# Substitutions in an antibody Fv against an ArsR family regulator

One helical lysine stood out in the target site: the starting antibody met it with a leucine, a salt bridge and a backbone hydrogen bond all at once. The target was a DNA-binding transcriptional regulator of the ArsR family from Oceanotoga teriensis. All structures and binding effects here were computed rather than measured, and may be mistaken.

Target sequence: MLIINKNILKKLKAISHEERLNILKTLIKEPTCVCELNKNSNYSQPNLSKHLKILKDADIIDYKKEGNKVIYFIIDKKIIEVLKILSI

Starting Fv: VH: QVQLVQSGGGVVQPRRSLRLSCAASGFDIEYDGLHWVRQAPGKGLEWVAVILGGLGDKYYADSVKGRFTVSRDNSKNTLYLQMNSLRAEDTSVYYCARLGYDDRGRPLSYNALGTWGQGTLVTVSS VL: QPVLTQPPSASGSPGQRVTISCSGSSSNIGSYDVNWYQQLPGTAPKLLIYSDNNRPSGVPDRFSGSKSGTSASLAISGLQSEDEAVYYCAARDRSLGPAWVFGGGTKLTVL

H: and L: mark the binder's heavy and light chains, each numbered sequentially. Unprefixed residues, such as that lysine, Lys29, belong to the target.

## H:G54T + L:N54D

H:Gly54 in CDR-H2 grazed Ile28 and Lys84, and L:Asn54 in CDR-L2 grazed Glu66. With threonine and aspartate there, the candidate came out behind the starting design in the prediction. It could not be placed reliably, so crowding by threonine or repulsion between aspartate and Glu66 remained conjecture.

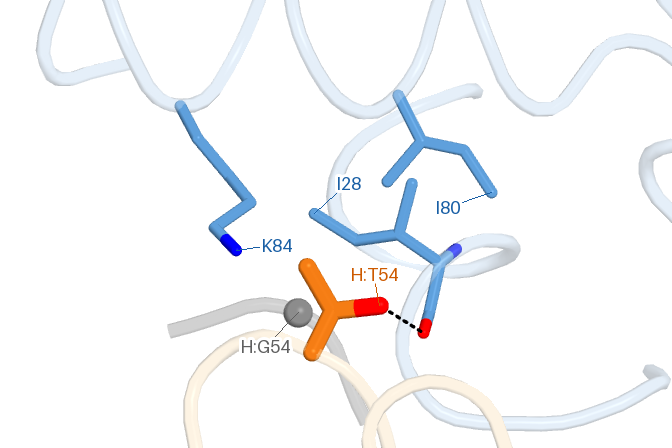
H:G54T beside Ile28, Ile80 and Lys84, with the old residue gray, the new one orange and target residues blue. Here and below, any dashes link polar atoms that lie close in one sampled model; the text counts only contacts that most of the models share.

## H:G54A + L:D52N

The same glycine became alanine, while L:Asp52, which had no lasting target contact, became asparagine. The prediction put this pair ahead, making it the incumbent. H:Ala54 packed against Ile28 and Lys84, and neighboring H:Leu55 also reached Ile28, although L:Tyr50 loosened from Glu66. The added methyl probably filled a small gap, but the two substitutions were not tested separately.

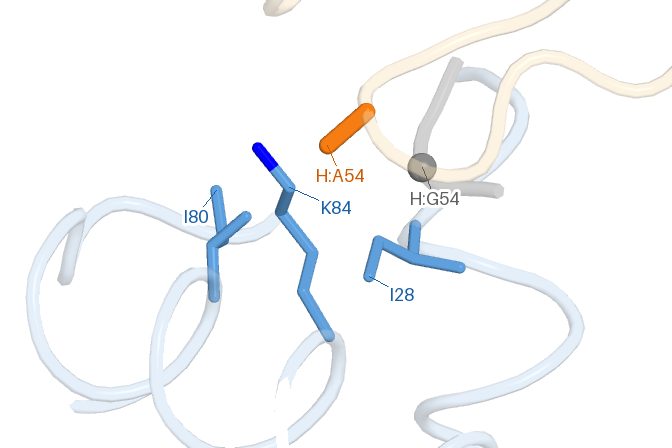
H:G54A with Ile28, Ile80 and Lys84.

## H:G33Y + H:A54Q + H:L55I

Tyrosine replaced H:Gly33, a CDR-H1 residue without a steady partner, and glutamine and isoleucine replaced the pair resting on Ile28 and Lys84. This candidate fell far behind in the prediction and had no dependable binding mode. Added bulk at H:33 or H:54 may have prevented a close approach.

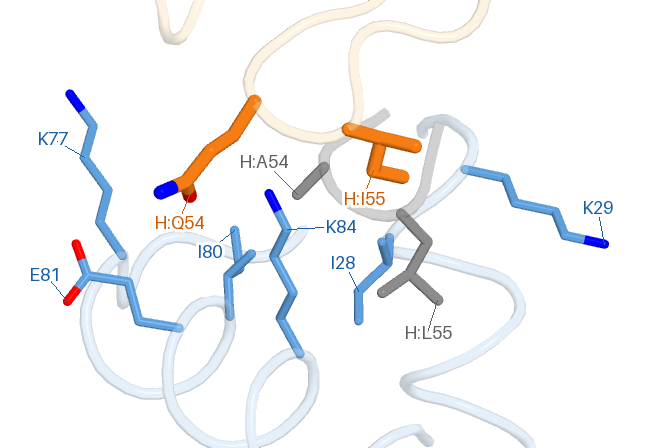
H:L55I and H:A54Q near Ile28, Lys29, Ile80 and Lys84.

## H:Y31Q + L:R92K

H:Tyr31 lay against Lys77 and Ile80 and hydrogen-bonded to Glu81, while L:Arg92 in CDR-L3 formed a salt bridge with Glu30. Glutamine and lysine left the candidate far behind. The modelled complex was uncertain, but glutamine lacks the ring's broad packing surface, and lysine keeps arginine's charge without its forked geometry. Either loss could have mattered.

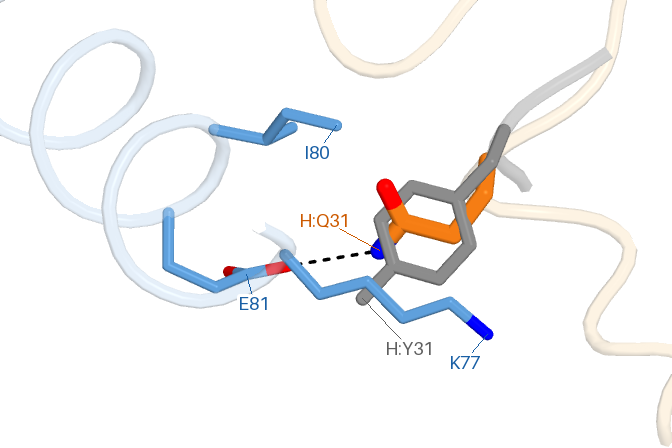
H:Y31Q with Lys77, Ile80 and Glu81.

## H:S109F + L:Y50K

H:Ser109 in CDR-H3 brushed Ile71, and framework residue L:Tyr50 brushed Glu66. Changed to phenylalanine and lysine, they came out behind the incumbent. The lysine gained a salt bridge to Glu66, but the ring still only skimmed Ile71, and H:Arg106 lost its packing against Lys64. The new charge pair apparently did not cover the costs.

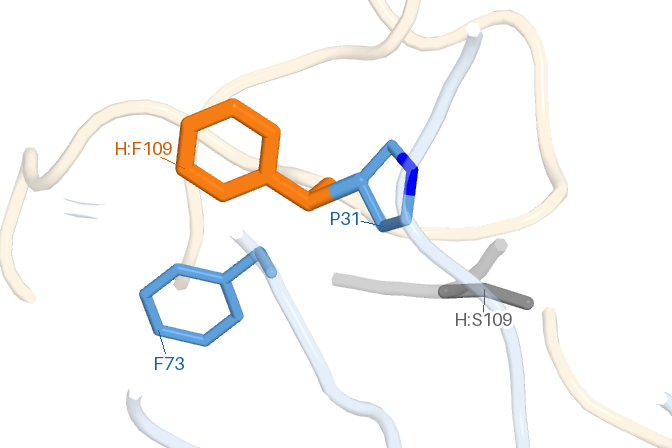
H:S109F near Pro31 and Phe73, with the old binder laid onto the new pose.

## H:L52I + H:R106N

H:Leu52 rested on Lys29, and H:Arg106 stretched across Lys64 and Phe73. Isoleucine and asparagine put the candidate far behind in the prediction, with no trustworthy placement. Asparagine was plausibly too short to cover that surface, and isoleucine's earlier branch may have fitted Lys29 poorly.

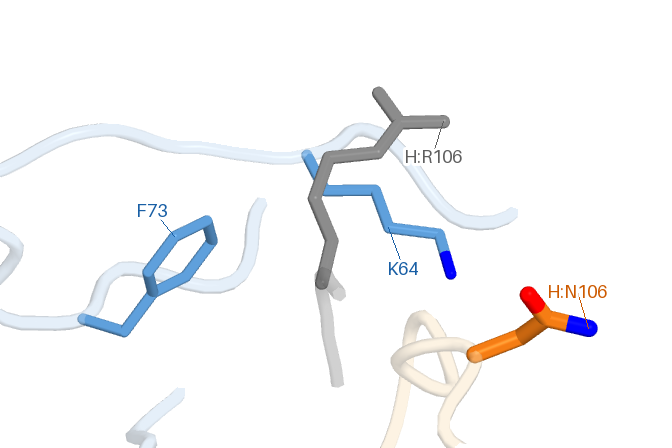
H:R106N with Lys64 and Phe73, the candidate laid onto the earlier design's pose.

## H:D32Q + H:R104I + H:L108I

H:Asp32 and H:Arg104 had no stable target contacts, and H:Leu108 lightly touched Lys64 and Glu66. The candidate carrying glutamine and two isoleucines finished behind. Contacts at all three positions were unchanged, while L:Asn54 lost a hydrogen bond it had made to Glu66 in the incumbent. The local contacts did not explain the result.

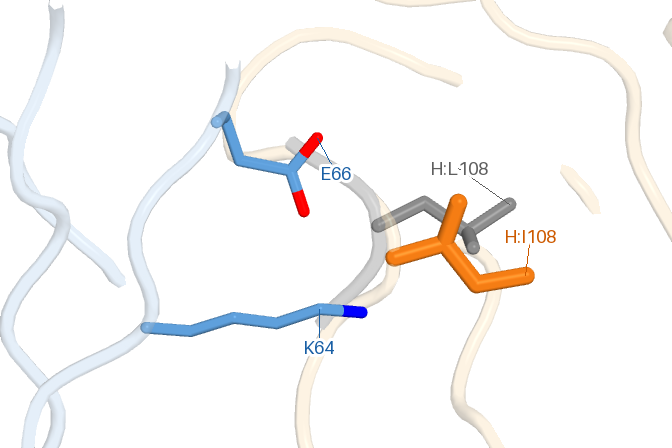
H:L108I beside Lys64 and Glu66.

## H:G33Q + L:D33E

Unengaged H:Gly33 became glutamine, and L:Asp33 in CDR-L1, which packed and paired its charge with Lys69, became glutamate. The prediction placed the result far behind. Yet glutamine hydrogen-bonded to Glu30, glutamate kept the salt bridge, and H:Ser109 gained contacts with Glu66 and Ile71. The packing from L:33 onto Lys69 and the L:Asn54 bond to Glu66 disappeared, suggesting that the longer side chains forced an unfavorable adjustment.

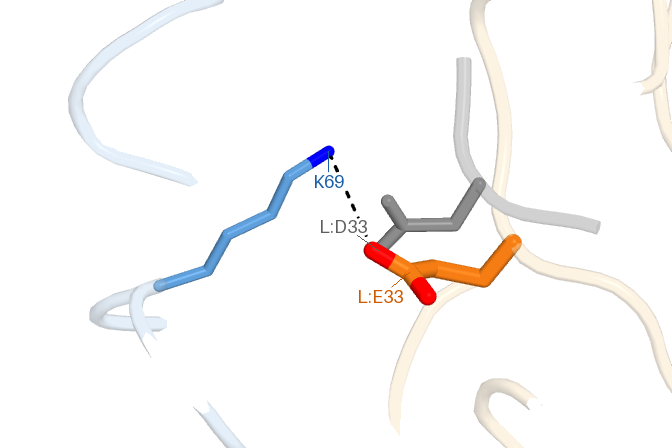
L:D33E with Lys69.

## H:L52I + H:A54L

Isoleucine replaced H:Leu52 against Lys29, and leucine replaced H:Ala54 against Ile28 and Lys84. This pair trailed far behind the incumbent and yielded no convincing complex. As with threonine and glutamine, leucine may have exceeded the room at H:54, though H:L52I could also have been responsible.

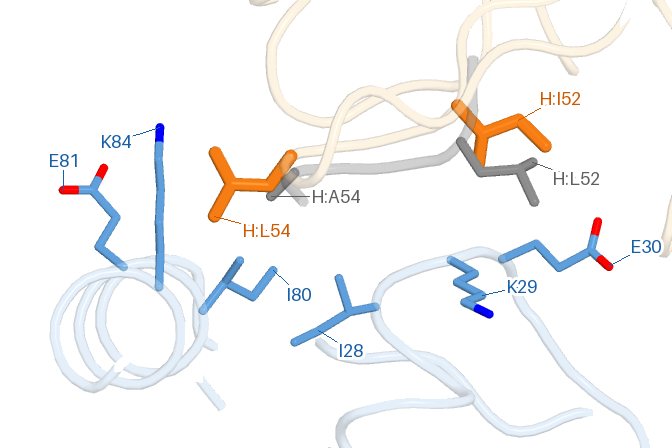
H:A54L and H:L52I near Ile28, Lys29, Glu30 and Lys84.

## H:Y59L + H:L108V + H:Y110F

H:Tyr59 skimmed Lys29, H:Leu108 skimmed Lys64 and Glu66, and H:Tyr110 leaned on Cys33. With leucine, valine and phenylalanine respectively, the candidate came out far behind in the prediction. Its placement was too uncertain to show which trimmed side chain mattered.

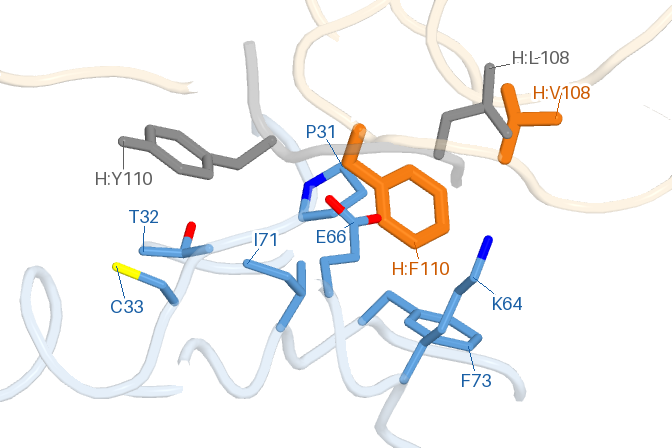
H:Y110F and H:L108V near Pro31, Cys33, Lys64 and Glu66.

## H:Y31V + H:R106K + L:Y32F

Valine replaced H:Tyr31 at Lys77, Ile80 and Glu81, and lysine replaced H:Arg106 at Lys64 and Phe73. L:Tyr32, in faint contact with Glu36 and Lys39, became phenylalanine. The combination landed far behind, without a reliable pose. Losing the aromatic ring at H:31 or arginine's flat guanidinium group was a plausible cause.

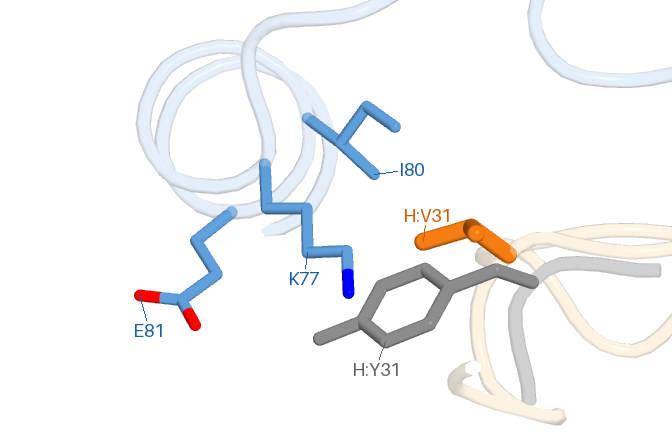
H:Y31V with Lys77, Ile80 and Glu81.

## H:Y31F + H:L55Y + H:R106Q

Here H:Tyr31 lost the hydroxyl that bonded to Glu81, H:Leu55 on Ile28 and Lys84 became tyrosine, and H:Arg106 on Lys64 and Phe73 became glutamine. In the prediction this was far behind the incumbent.

H:Phe31 kept its packing without the hydrogen bond, and H:Tyr55 additionally reached Ile88, but H:Gln106 held nothing steadily. H:Leu52 left Lys29, H:Ala54 left Ile28, H:Leu99 shifted from Pro31 to Glu30, and H:Ser109 engaged Glu66. The gains seemed insufficient to offset the disturbed packing.

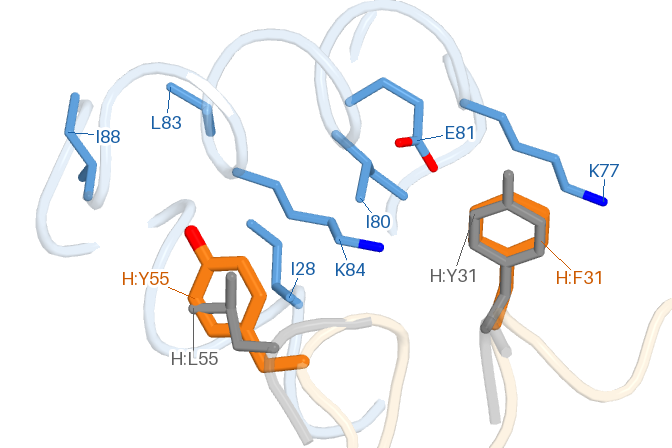
H:L55Y and H:Y31F near Ile28, Lys77, Ile80, Glu81, Lys84 and Ile88.

## H:G33A + H:L34M

Neither H:Gly33 nor H:Leu34 contacted the target consistently. Alanine and methionine brought the candidate out ahead, and it became the incumbent. H:Ala33 just reached Lys29 and Glu30, while H:Met34 remained unengaged. A methyl may have fitted where tyrosine and glutamine were too large, or methionine may have supported the loop from within.

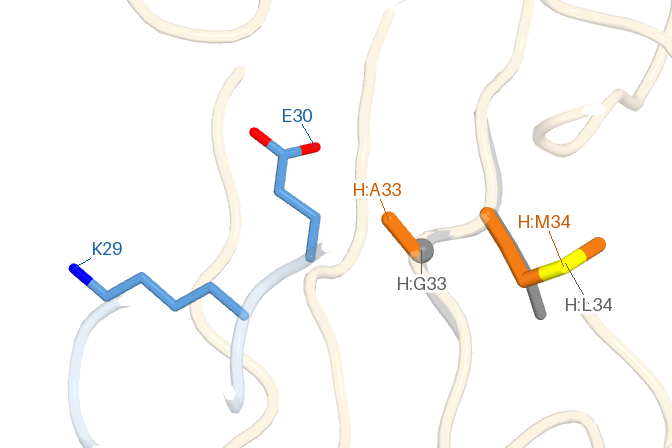
H:G33A and H:L34M with Lys29 and Glu30.

## H:I29L + L:N54K + L:W100Y

L:Asn54 hydrogen-bonded to Glu66, whereas H:Ile29 and L:Trp100 lacked steady target partners. With lysine, leucine and tyrosine in their respective places, the candidate moved ahead in the prediction and was carried forward. L:Lys54 only grazed Glu66, and the other two still had no regular contact. Attraction between lysine and glutamate would fit the earlier setback with aspartate here, but the contacts did not establish a cause.

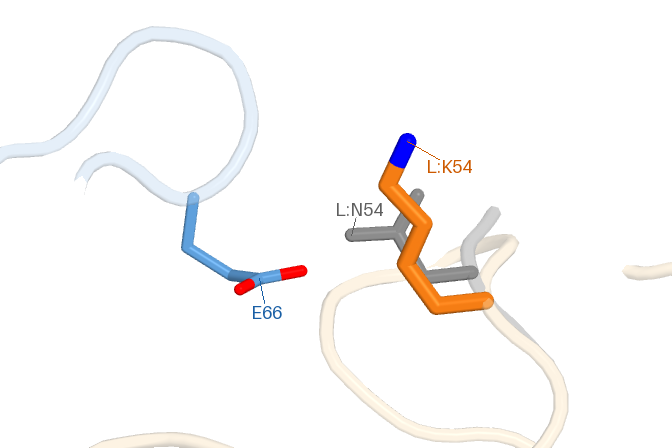
L:N54K beside Glu66.

## H:L52T + H:L55V

Threonine and valine shortened the two CDR-H2 leucines, H:Leu52 on Lys29 and H:Leu55 on Ile28 and Lys84. The candidate came out behind. Threonine still packed against Lys29, but valine lost both partners and merely brushed Lys29. H:Asp28 gained a salt bridge to Lys77, and H:Tyr110 traded Lys69 for Cys33. Valine's shorter reach was a likely cost.

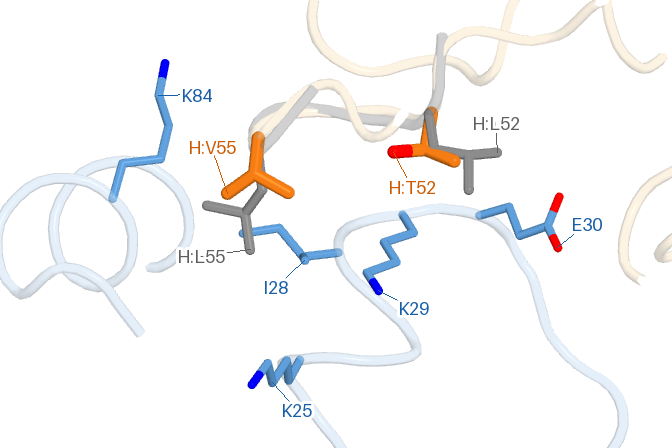
H:L55V and H:L52T near Ile28, Lys29 and Lys84.

## H:D57W + H:L108S + L:R92Q

H:Asp57 formed a salt bridge with Lys29, L:Arg92 formed another with Glu30, and H:Leu108 grazed Lys64 and Glu66. Substituting tryptophan, glutamine and serine respectively sent the candidate far behind in the prediction. No credible pose emerged, perhaps because two adjacent target charges lost their partners together.

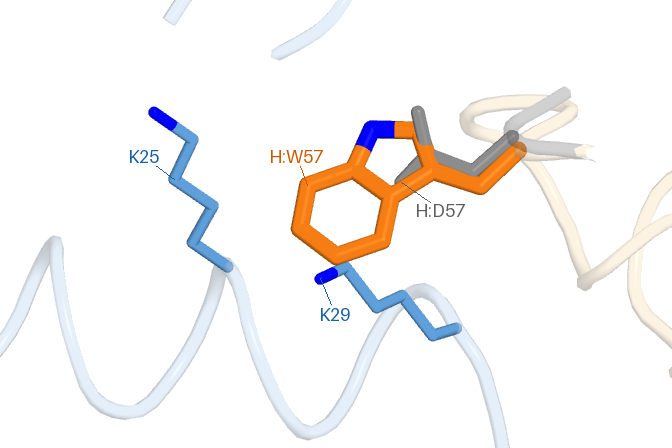
H:D57W with Lys25 and Lys29, the candidate laid onto the earlier design's pose.

## The resulting design and its interface

The best design carried H:I29L + H:G33A + H:L34M + H:G54A + L:D52N + L:N54K + L:W100Y. It came out far ahead of the start in the prediction, with a confidently modelled interface.

Final Fv: VH: QVQLVQSGGGVVQPRRSLRLSCAASGFDLEYDAMHWVRQAPGKGLEWVAVILGALGDKYYADSVKGRFTVSRDNSKNTLYLQMNSLRAEDTSVYYCARLGYDDRGRPLSYNALGTWGQGTLVTVSS VL: QPVLTQPPSASGSPGQRVTISCSGSSSNIGSYDVNWYQQLPGTAPKLLIYSNNKRPSGVPDRFSGSKSGTSASLAISGLQSEDEAVYYCAARDRSLGPAYVFGGGTKLTVL

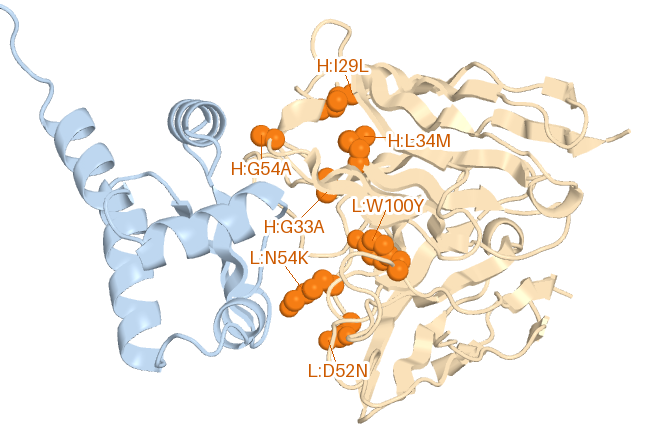
The final complex, with the target pale blue, the binder pale orange and side chains differing from the start as orange spheres.

The predictions favored a close CDR-H2 fit: H:Leu52 against Lys29, the H:Gly53 backbone bonded to that lysine's backbone, and H:Ala54 and H:Leu55 against Ile28 and Lys84. Lysine's long hydrocarbon stem can accept such nonpolar partners. H:Tyr31 supplied a ring for Lys77 and Ile80 and a hydroxyl for Glu81. In CDR-H3, H:Leu99, H:Arg106 and H:Pro107 together covered Pro31, Lys64 and Phe73, while H:Tyr110 lay on Lys69 and Ile71.

The favored design also kept complementary charges: H:Asp57 with Lys29, L:Arg92 with Glu30, H:Asp102 with Lys64, and H:Glu30 with Lys84.

The predictions disfavored candidates that went beyond alanine at H:33 or H:54, or replaced H:Tyr31, H:Leu52, H:Leu55, H:Arg106 or L:Arg92. Because substitutions always came in groups, these preferences remained inferences. Small additions that preserved the existing packing fared better than new salt bridges or hydrogen bonds gained at its expense.